# Substitutions in a minibinder against a Photobacterium orphan protein

A methionine in the last helix of the target, an orphan protein from Photobacterium, stood out in the binding site because it offered both a hydrophobic side chain for packing and a backbone open to hydrogen bonding. Single substitutions in a 63-residue minibinder against this site were each compared with the baseline, the best design up to that point. All structures and effects on binding described here were computed, and none was measured.

Target sequence: MYIEHKHFKLPNNASEVDVFISPTGDIEVMIEGNQQVLKGDFHNLSFKKMNAGIDLIYKTRSKKSSWDIILTPQDAEMVTKMMNEADENYEIIMRDL

Starting binder sequence: HKRKAKLIEVEIKDQKGRPFYVFVLFFRDRKGNPMVLTATTSERGREEVKRAFEDLKREIESQ

A model of the two together, with the target as the first chain:
Amino acid sequence: MYIEHKHFKLPNNASEVDVFISPTGDIEVMIEGNQQVLKGDFHNLSFKKMNAGIDLIYKTRSKKSSWDIILTPQDAEMVTKMMNEADENYEIIMRDL
Amino acid sequence: HKRKAKLIEVEIKDQKGRPFYVFVLFFRDRKGNPMVLTATTSERGREEVKRAFEDLKREIESQ
Repeated sequence: MYIEHKHFKLPNNASEVDVFISPTGDIEVMIEGNQQVLKGDFHNLSFKKMNAGIDLIYKTRSKKSSWDIILTPQDAEMVTKMMNEADENYEIIMRDL
Repeated sequence: HKRKAKLIEVEIKDQKGRPFYVFVLFFRDRKGNPMVLTATTSERGREEVKRAFEDLKREIESQ
């Protein structure tokens, strides 16, 4: 599978999210209930330790394109692993082209 | 002779179990820069998007 998908429950237990990570360098977070989609180049994400968990921060000059989401430390680690695997898959694909 | 391209189709199910499809086409332009095109579609549009991406892959490979 070249596009990785994981389903998480946010720490506040009020929302569920689906995280999609692709070898294109893209991350998408689909928030259940609000039908909200957060998008970005995952190479531009920042991680910040917070009392409530790990804050994944995507910040641009446009506030409309900027977002953040708090994950458990375990889920943030999984997202990091998914991003690293996507980068490796991208290199494998492009090596043959 | 032809340029190489790789087309990937991925089926993803939403939380209600409905499928949607992501097509990803990887290739290099004439200068060698990596290029990626994507499209997402429901099951209804799957065949049309698939055909379009297959046609584009063939066009790139023929250059």

In the starting model, the binder's first strand lay against the target's N-terminal residues, Met1 to Ile3, and reached target Phe20. Its second strand extended the interface to target Pro23 and the C-terminal residues Ile93, Met94 and Leu97, while its third met target Thr24.

## 1. Glutamine 15 to phenylalanine

Changing binder glutamine 15 to phenylalanine left predicted binding about the same. This loop glutamine had rested against target His7 and formed a hydrogen bond with Asp18. The ring gave up that bond but lay against target His7, Asp18 and Glu32, apparently an even trade.

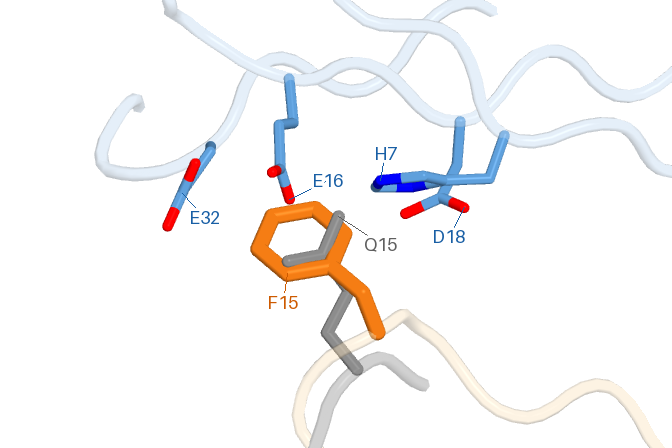
Glutamine 15 to phenylalanine, with the old side chain in gray, the new one in orange, and target His7, Glu16, Asp18 and Glu32 in blue. Dashes in these pictures mark polar contacts in a single prediction; the description keeps to bonds found in a majority of the models.

## 2. Arginine 28 to isoleucine

The substitution of arginine 28 to isoleucine, in the second strand, was predicted to impair binding. Arginine had packed against target Met94 and donated hydrogen bonds to the backbone of Met94 and Leu97. A short hydrocarbon cannot make such bonds, which may explain the loss, although the candidate could not be placed reliably on the target.

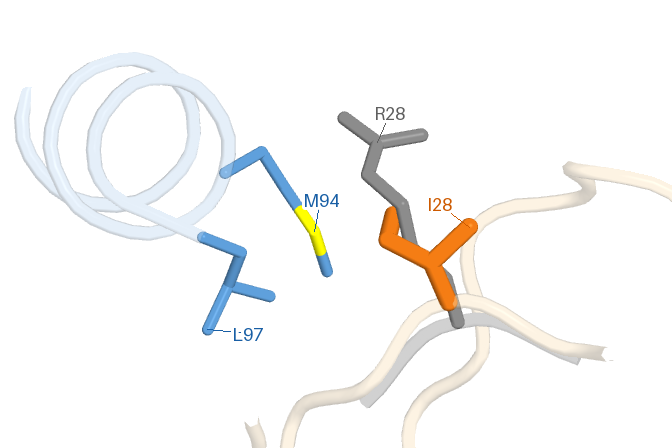
Arginine 28 to isoleucine, beside target Met94 and Leu97.

## 3. Glutamine 15 to lysine

The candidate carrying glutamine 15 to lysine came out level with the baseline in the prediction. Lysine stayed against target His7 and exchanged the hydrogen bond to Asp18 for a salt bridge with Glu16, while binder Phe26 gained contact with target Tyr90. Salt bridges often yield little once the cost of shedding water is paid, as may have happened here.

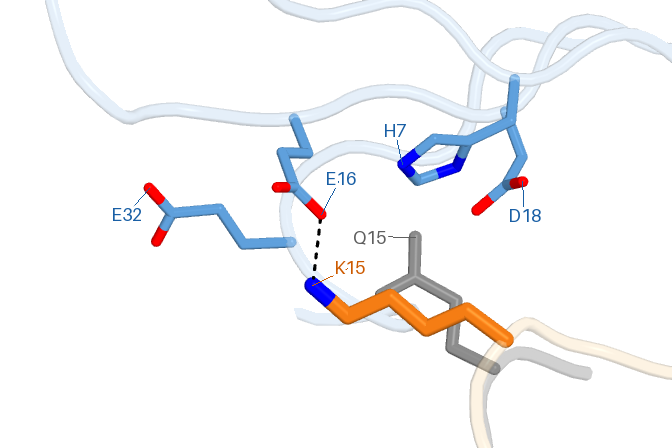
Glutamine 15 to lysine, with target His7, Glu16, Asp18 and Glu32.

## 4. Isoleucine 12 to methionine

Predicted binding hardly moved on changing isoleucine 12 to methionine in the first strand. The longer side chain preserved the contact with target Phe20 and also reached His5. Its greater flexibility may have offset the added packing.

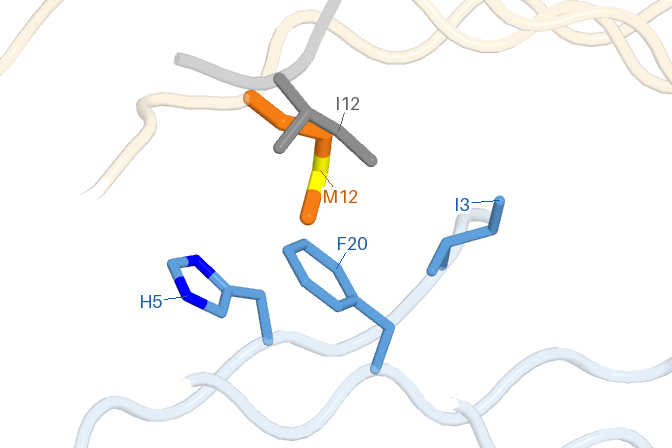
Isoleucine 12 to methionine, near target Ile3, His5 and Phe20.

## 5. Phenylalanine 26 to leucine

With phenylalanine 26 changed to leucine, predicted binding was weaker. From the second strand, the ring had bridged target Pro23 and the helical residues Ile93 and Met94. No dependable model of the new complex emerged, but leucine was plausibly too small to span this hydrophobic patch.

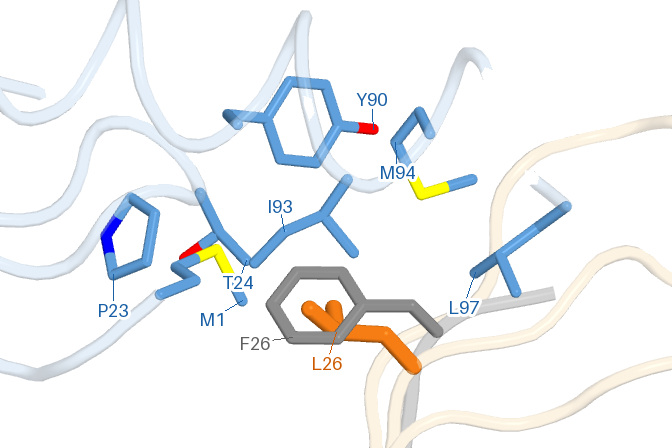
Phenylalanine 26 to leucine, among target residues including Pro23, Tyr90, Ile93 and Met94.

## 6. Alanine 5 to aspartate

Converting alanine 5 to aspartate was expected to hurt binding severely. The alanine, in a loop ahead of the first strand, had only grazed target Leu97, and the candidate's placement was uncertain, so the contacts did not explain the result. A negative charge may have been poorly tolerated near the target's C terminus, or may have disturbed the binder's own structure.

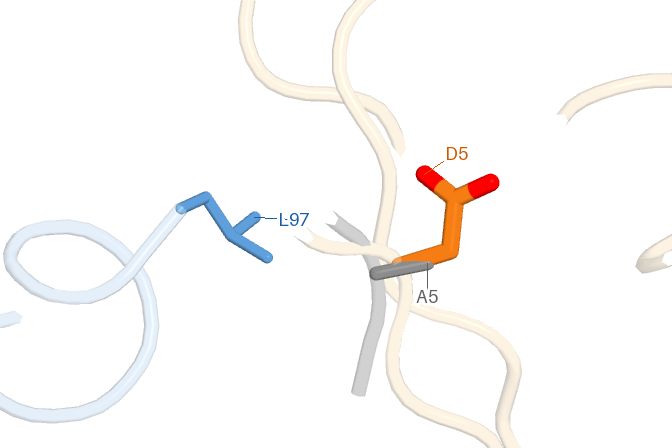
Alanine 5 to aspartate, next to target Leu97.

## 7. Valine 10 to phenylalanine

Enlarging valine 10 to phenylalanine made no appreciable difference to predicted binding. Valine had touched target Met1 and Ile3 from the first strand, and the ring added Tyr2 and Pro23. Binder Val24 and Phe26 gained contacts with target Thr24 and Tyr90, respectively, but binder Ile8 lost target Tyr2 and binder Pro34 lost target Met94. The packing seemed merely to have been redistributed.

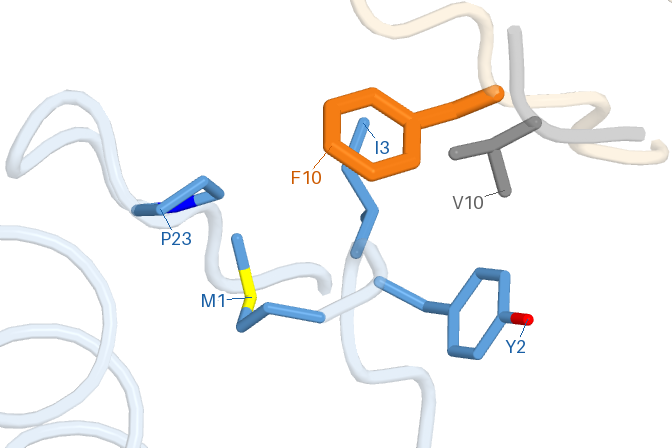
Valine 10 to phenylalanine, with target Met1, Tyr2, Ile3 and Pro23.

## 8. Glutamine 15 to methionine

The substitution of glutamine 15 to methionine was expected neither to help nor to hurt. Methionine lay against target Glu32, giving up the contact with His7 and the hydrogen bond to Asp18. Amide, aromatic, charged and thioether side chains had now fared alike, suggesting that this loop position contributed little.

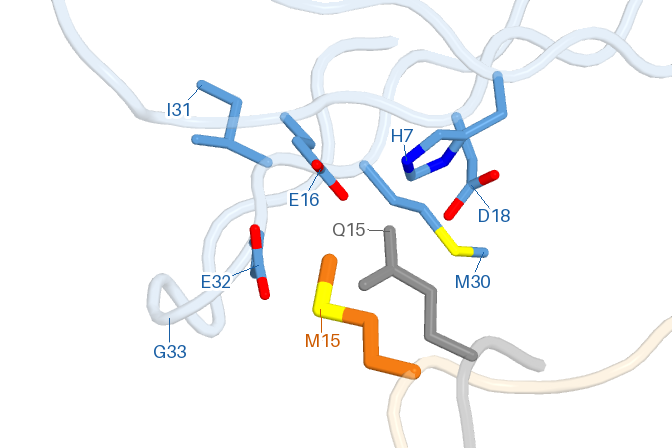
Glutamine 15 to methionine, among target residues including His7, Asp18 and Glu32.

## 9. Isoleucine 8 to alanine

Trimming isoleucine 8 to alanine in the first strand was roughly neutral in the prediction. Alanine still touched target Tyr2, and new hydrogen bonds joined binder Lys6 to that tyrosine and binder Gln15 to the backbone of target Gly33. Either the larger side chain was dispensable or these bonds compensated for it.

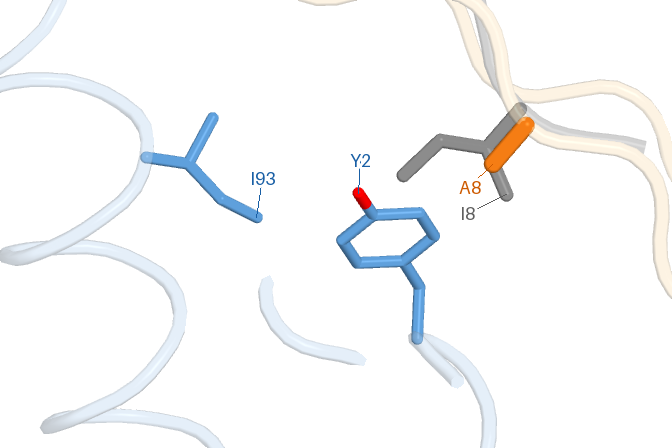
Isoleucine 8 to alanine, near target Tyr2 and Ile93.

## 10. Arginine 28 to tryptophan

The candidate with arginine 28 changed to tryptophan came out far behind in the prediction, and the starting design remained the baseline. Its contacts could not be modelled with confidence. A rigid indole probably could not reproduce arginine's hydrogen bonds to the backbone of target Met94 and Leu97. As with isoleucine, hydrophobic bulk appeared to be a poor replacement for a long, flexible donor.

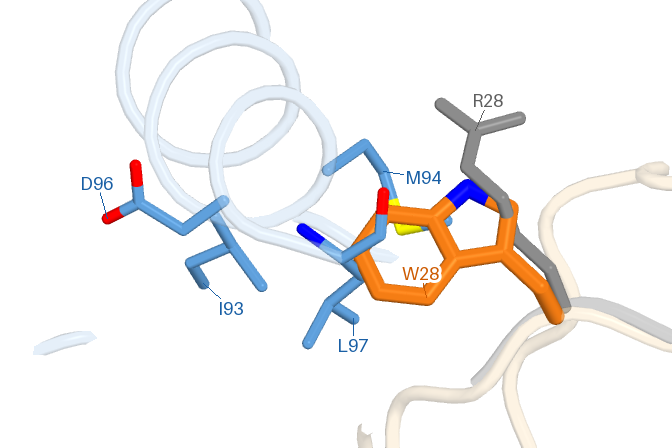
Arginine 28 to tryptophan, laid onto the earlier design's pose, with target Ile93, Met94, Asp96 and Leu97.

## 11. Valine 10 to serine

Changing valine 10 to serine was predicted to improve binding, and this candidate became the baseline. Serine kept the contact with target Ile3 but no longer reached Met1. Binder Val24 now met target Thr24, binder Phe26 met target Tyr90, and binder Gln15 moved its hydrogen bond from target Asp18 to the backbone of Ile31. The same new packing had accompanied phenylalanine at position 10 without benefit, so it was unlikely to be the whole explanation.

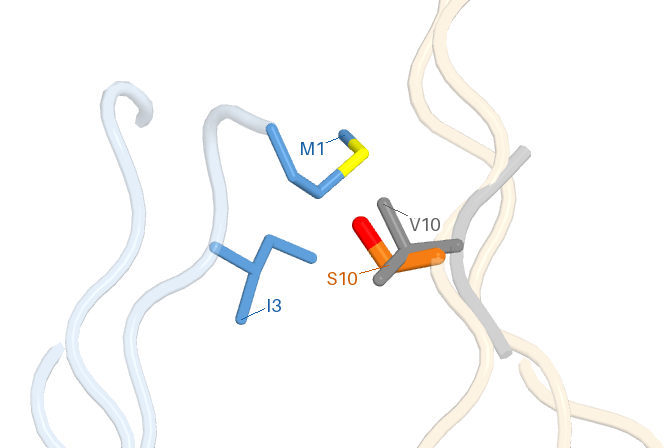
Valine 10 to serine, beside target Met1 and Ile3.

## 12. Phenylalanine 26 to methionine

On the new baseline, phenylalanine 26 to methionine was expected to hurt binding and was not kept. Methionine retained target Tyr90, Ile93 and Met94 in the helix but lost Pro23 and Thr24 in the loop, and binder Val24 also parted from Thr24. A new hydrogen bond from binder Ser10 to the backbone of target Ile3 did not make up the difference, nor did the return of binder Gln15 from target Ile31 to Asp18. Together with the leucine result, this suggested that a broad ring was needed to engage helix and loop at once.

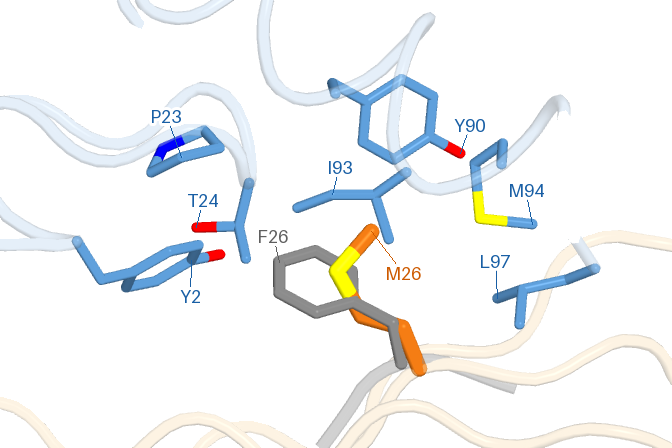
Phenylalanine 26 to methionine, among target residues including Pro23, Thr24, Tyr90, Ile93 and Met94.

## 13. Isoleucine 12 to leucine

Predicted binding was stronger after the substitution of isoleucine 12 to leucine, which joined Ser10 in the baseline. Both isomers lay against target Ile3 and Phe20, so the differences arose nearby. Binder Ser10 gained a hydrogen bond to the backbone of target Ile3, and the binder's Phe20 packed against the target's Phe20, while binder Ile8 lost contact with target Tyr2. Moving the side chain's branch away from the backbone may have let the strand settle more favorably.

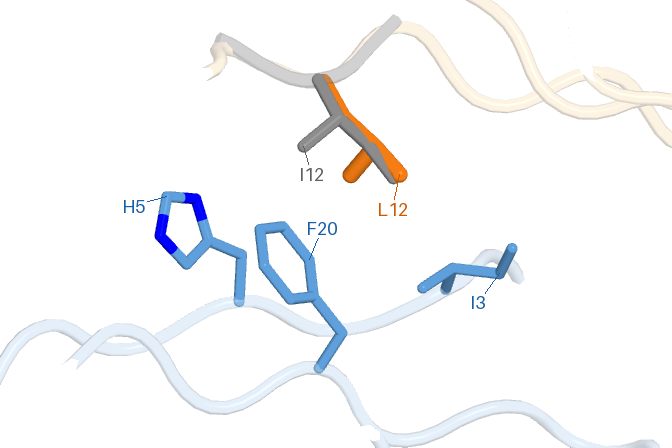
Isoleucine 12 to leucine, with target Ile3, His5 and Phe20.

## 14. Glutamate 9 to methionine

Changing glutamate 9 to methionine had essentially no effect on predicted binding, and the baseline stood. Either side chain at this first-strand position only brushed target Tyr2, which probably explained why removing the charge mattered so little.

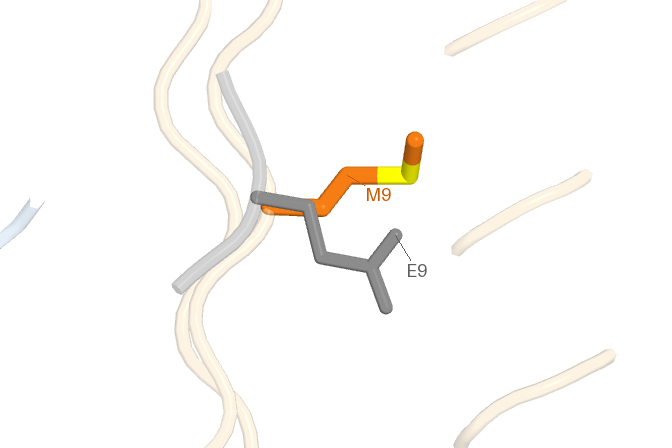
Glutamate 9 to methionine, with no target residue close enough to be drawn.

## 15. Serine 10 to alanine

The substitution of serine 10 to alanine was predicted to impair binding greatly, so serine was retained. Alanine still touched target Ile3, but the hydrogen bond to that residue's backbone disappeared. Binder Gln15 also lost a hydrogen bond to the backbone of target Met30, while binder Ile8 regained target Tyr2. Because alanine is serine without its hydroxyl, the comparison pointed to that group, more than small size, as serine's advantage.

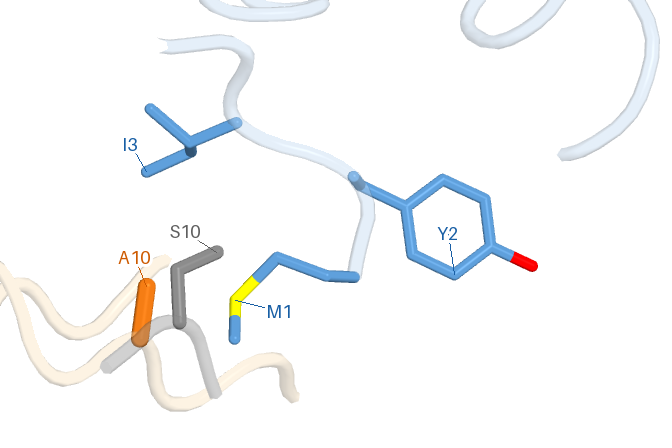
Serine 10 to alanine, beside target Met1, Tyr2 and Ile3.

## 16. Valine 36 to histidine

The candidate carrying valine 36 to histidine came out ahead in the prediction and became the baseline. In the preceding baseline, this third-strand valine had scarcely reached target Thr24, whereas histidine rested against it. Binder Arg28 also gained packing against target Leu97. A longer, polar ring may have been a better partner for the partly polar threonine.

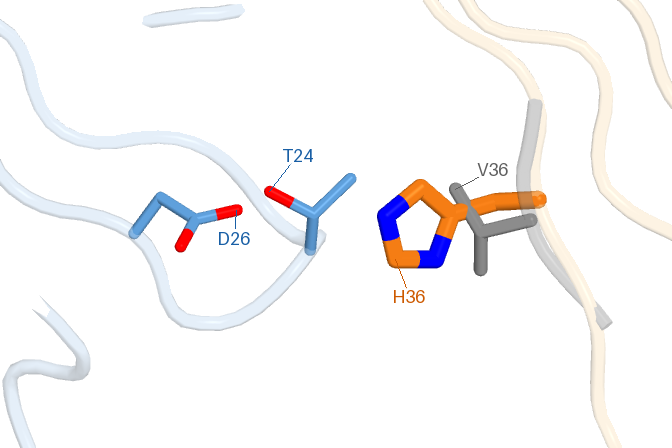
Valine 36 to histidine, near target Thr24 and Asp26.

## The final design and the target's preferences

The best design of the series combined valine 10 to serine, isoleucine 12 to leucine and valine 36 to histidine. Its predicted binding was far stronger than that of the starting design, and its interface was modelled with confidence.

Final binder sequence: HKRKAKLIESELKDQKGRPFYVFVLFFRDRKGNPMHLTATTSERGREEVKRAFEDLKREIESQ

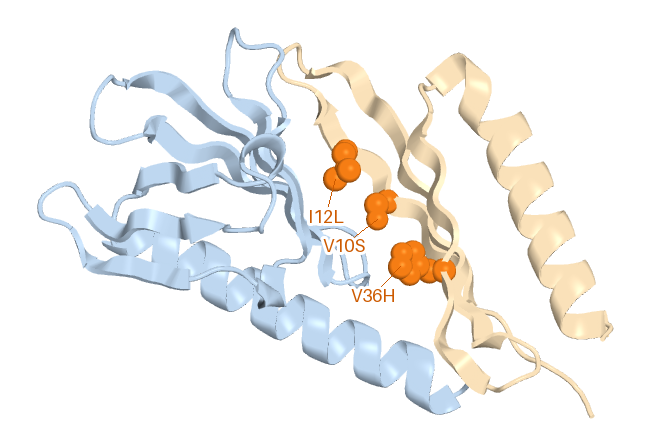
The whole final complex, with the target in pale blue, the binder in pale orange, and the side chains that differ from the start as orange spheres.

At the target's C-terminal end, the predictions favored a phenylalanine at binder position 26, spanning the helix and the loop at target Pro23 and Thr24, and an arginine at position 28, bonded to the backbone of target Met94 and Leu97. At the N-terminal end, they favored a serine at binder position 10, bonded to the backbone of target Ile3, and a leucine at position 12, against target Ile3 and Phe20. Histidine was preferred to valine at binder position 36, facing target Thr24.

Binder positions 8, 9 and 15 tolerated the substitutions tried, and longer or bulkier hydrophobic side chains at positions 10, 12 and 15 brought no predicted gain. The predictions argued against replacing the ring at position 26 with leucine or methionine, placing a hydrophobic residue at position 28, removing the hydroxyl at position 10, or introducing aspartate at position 5.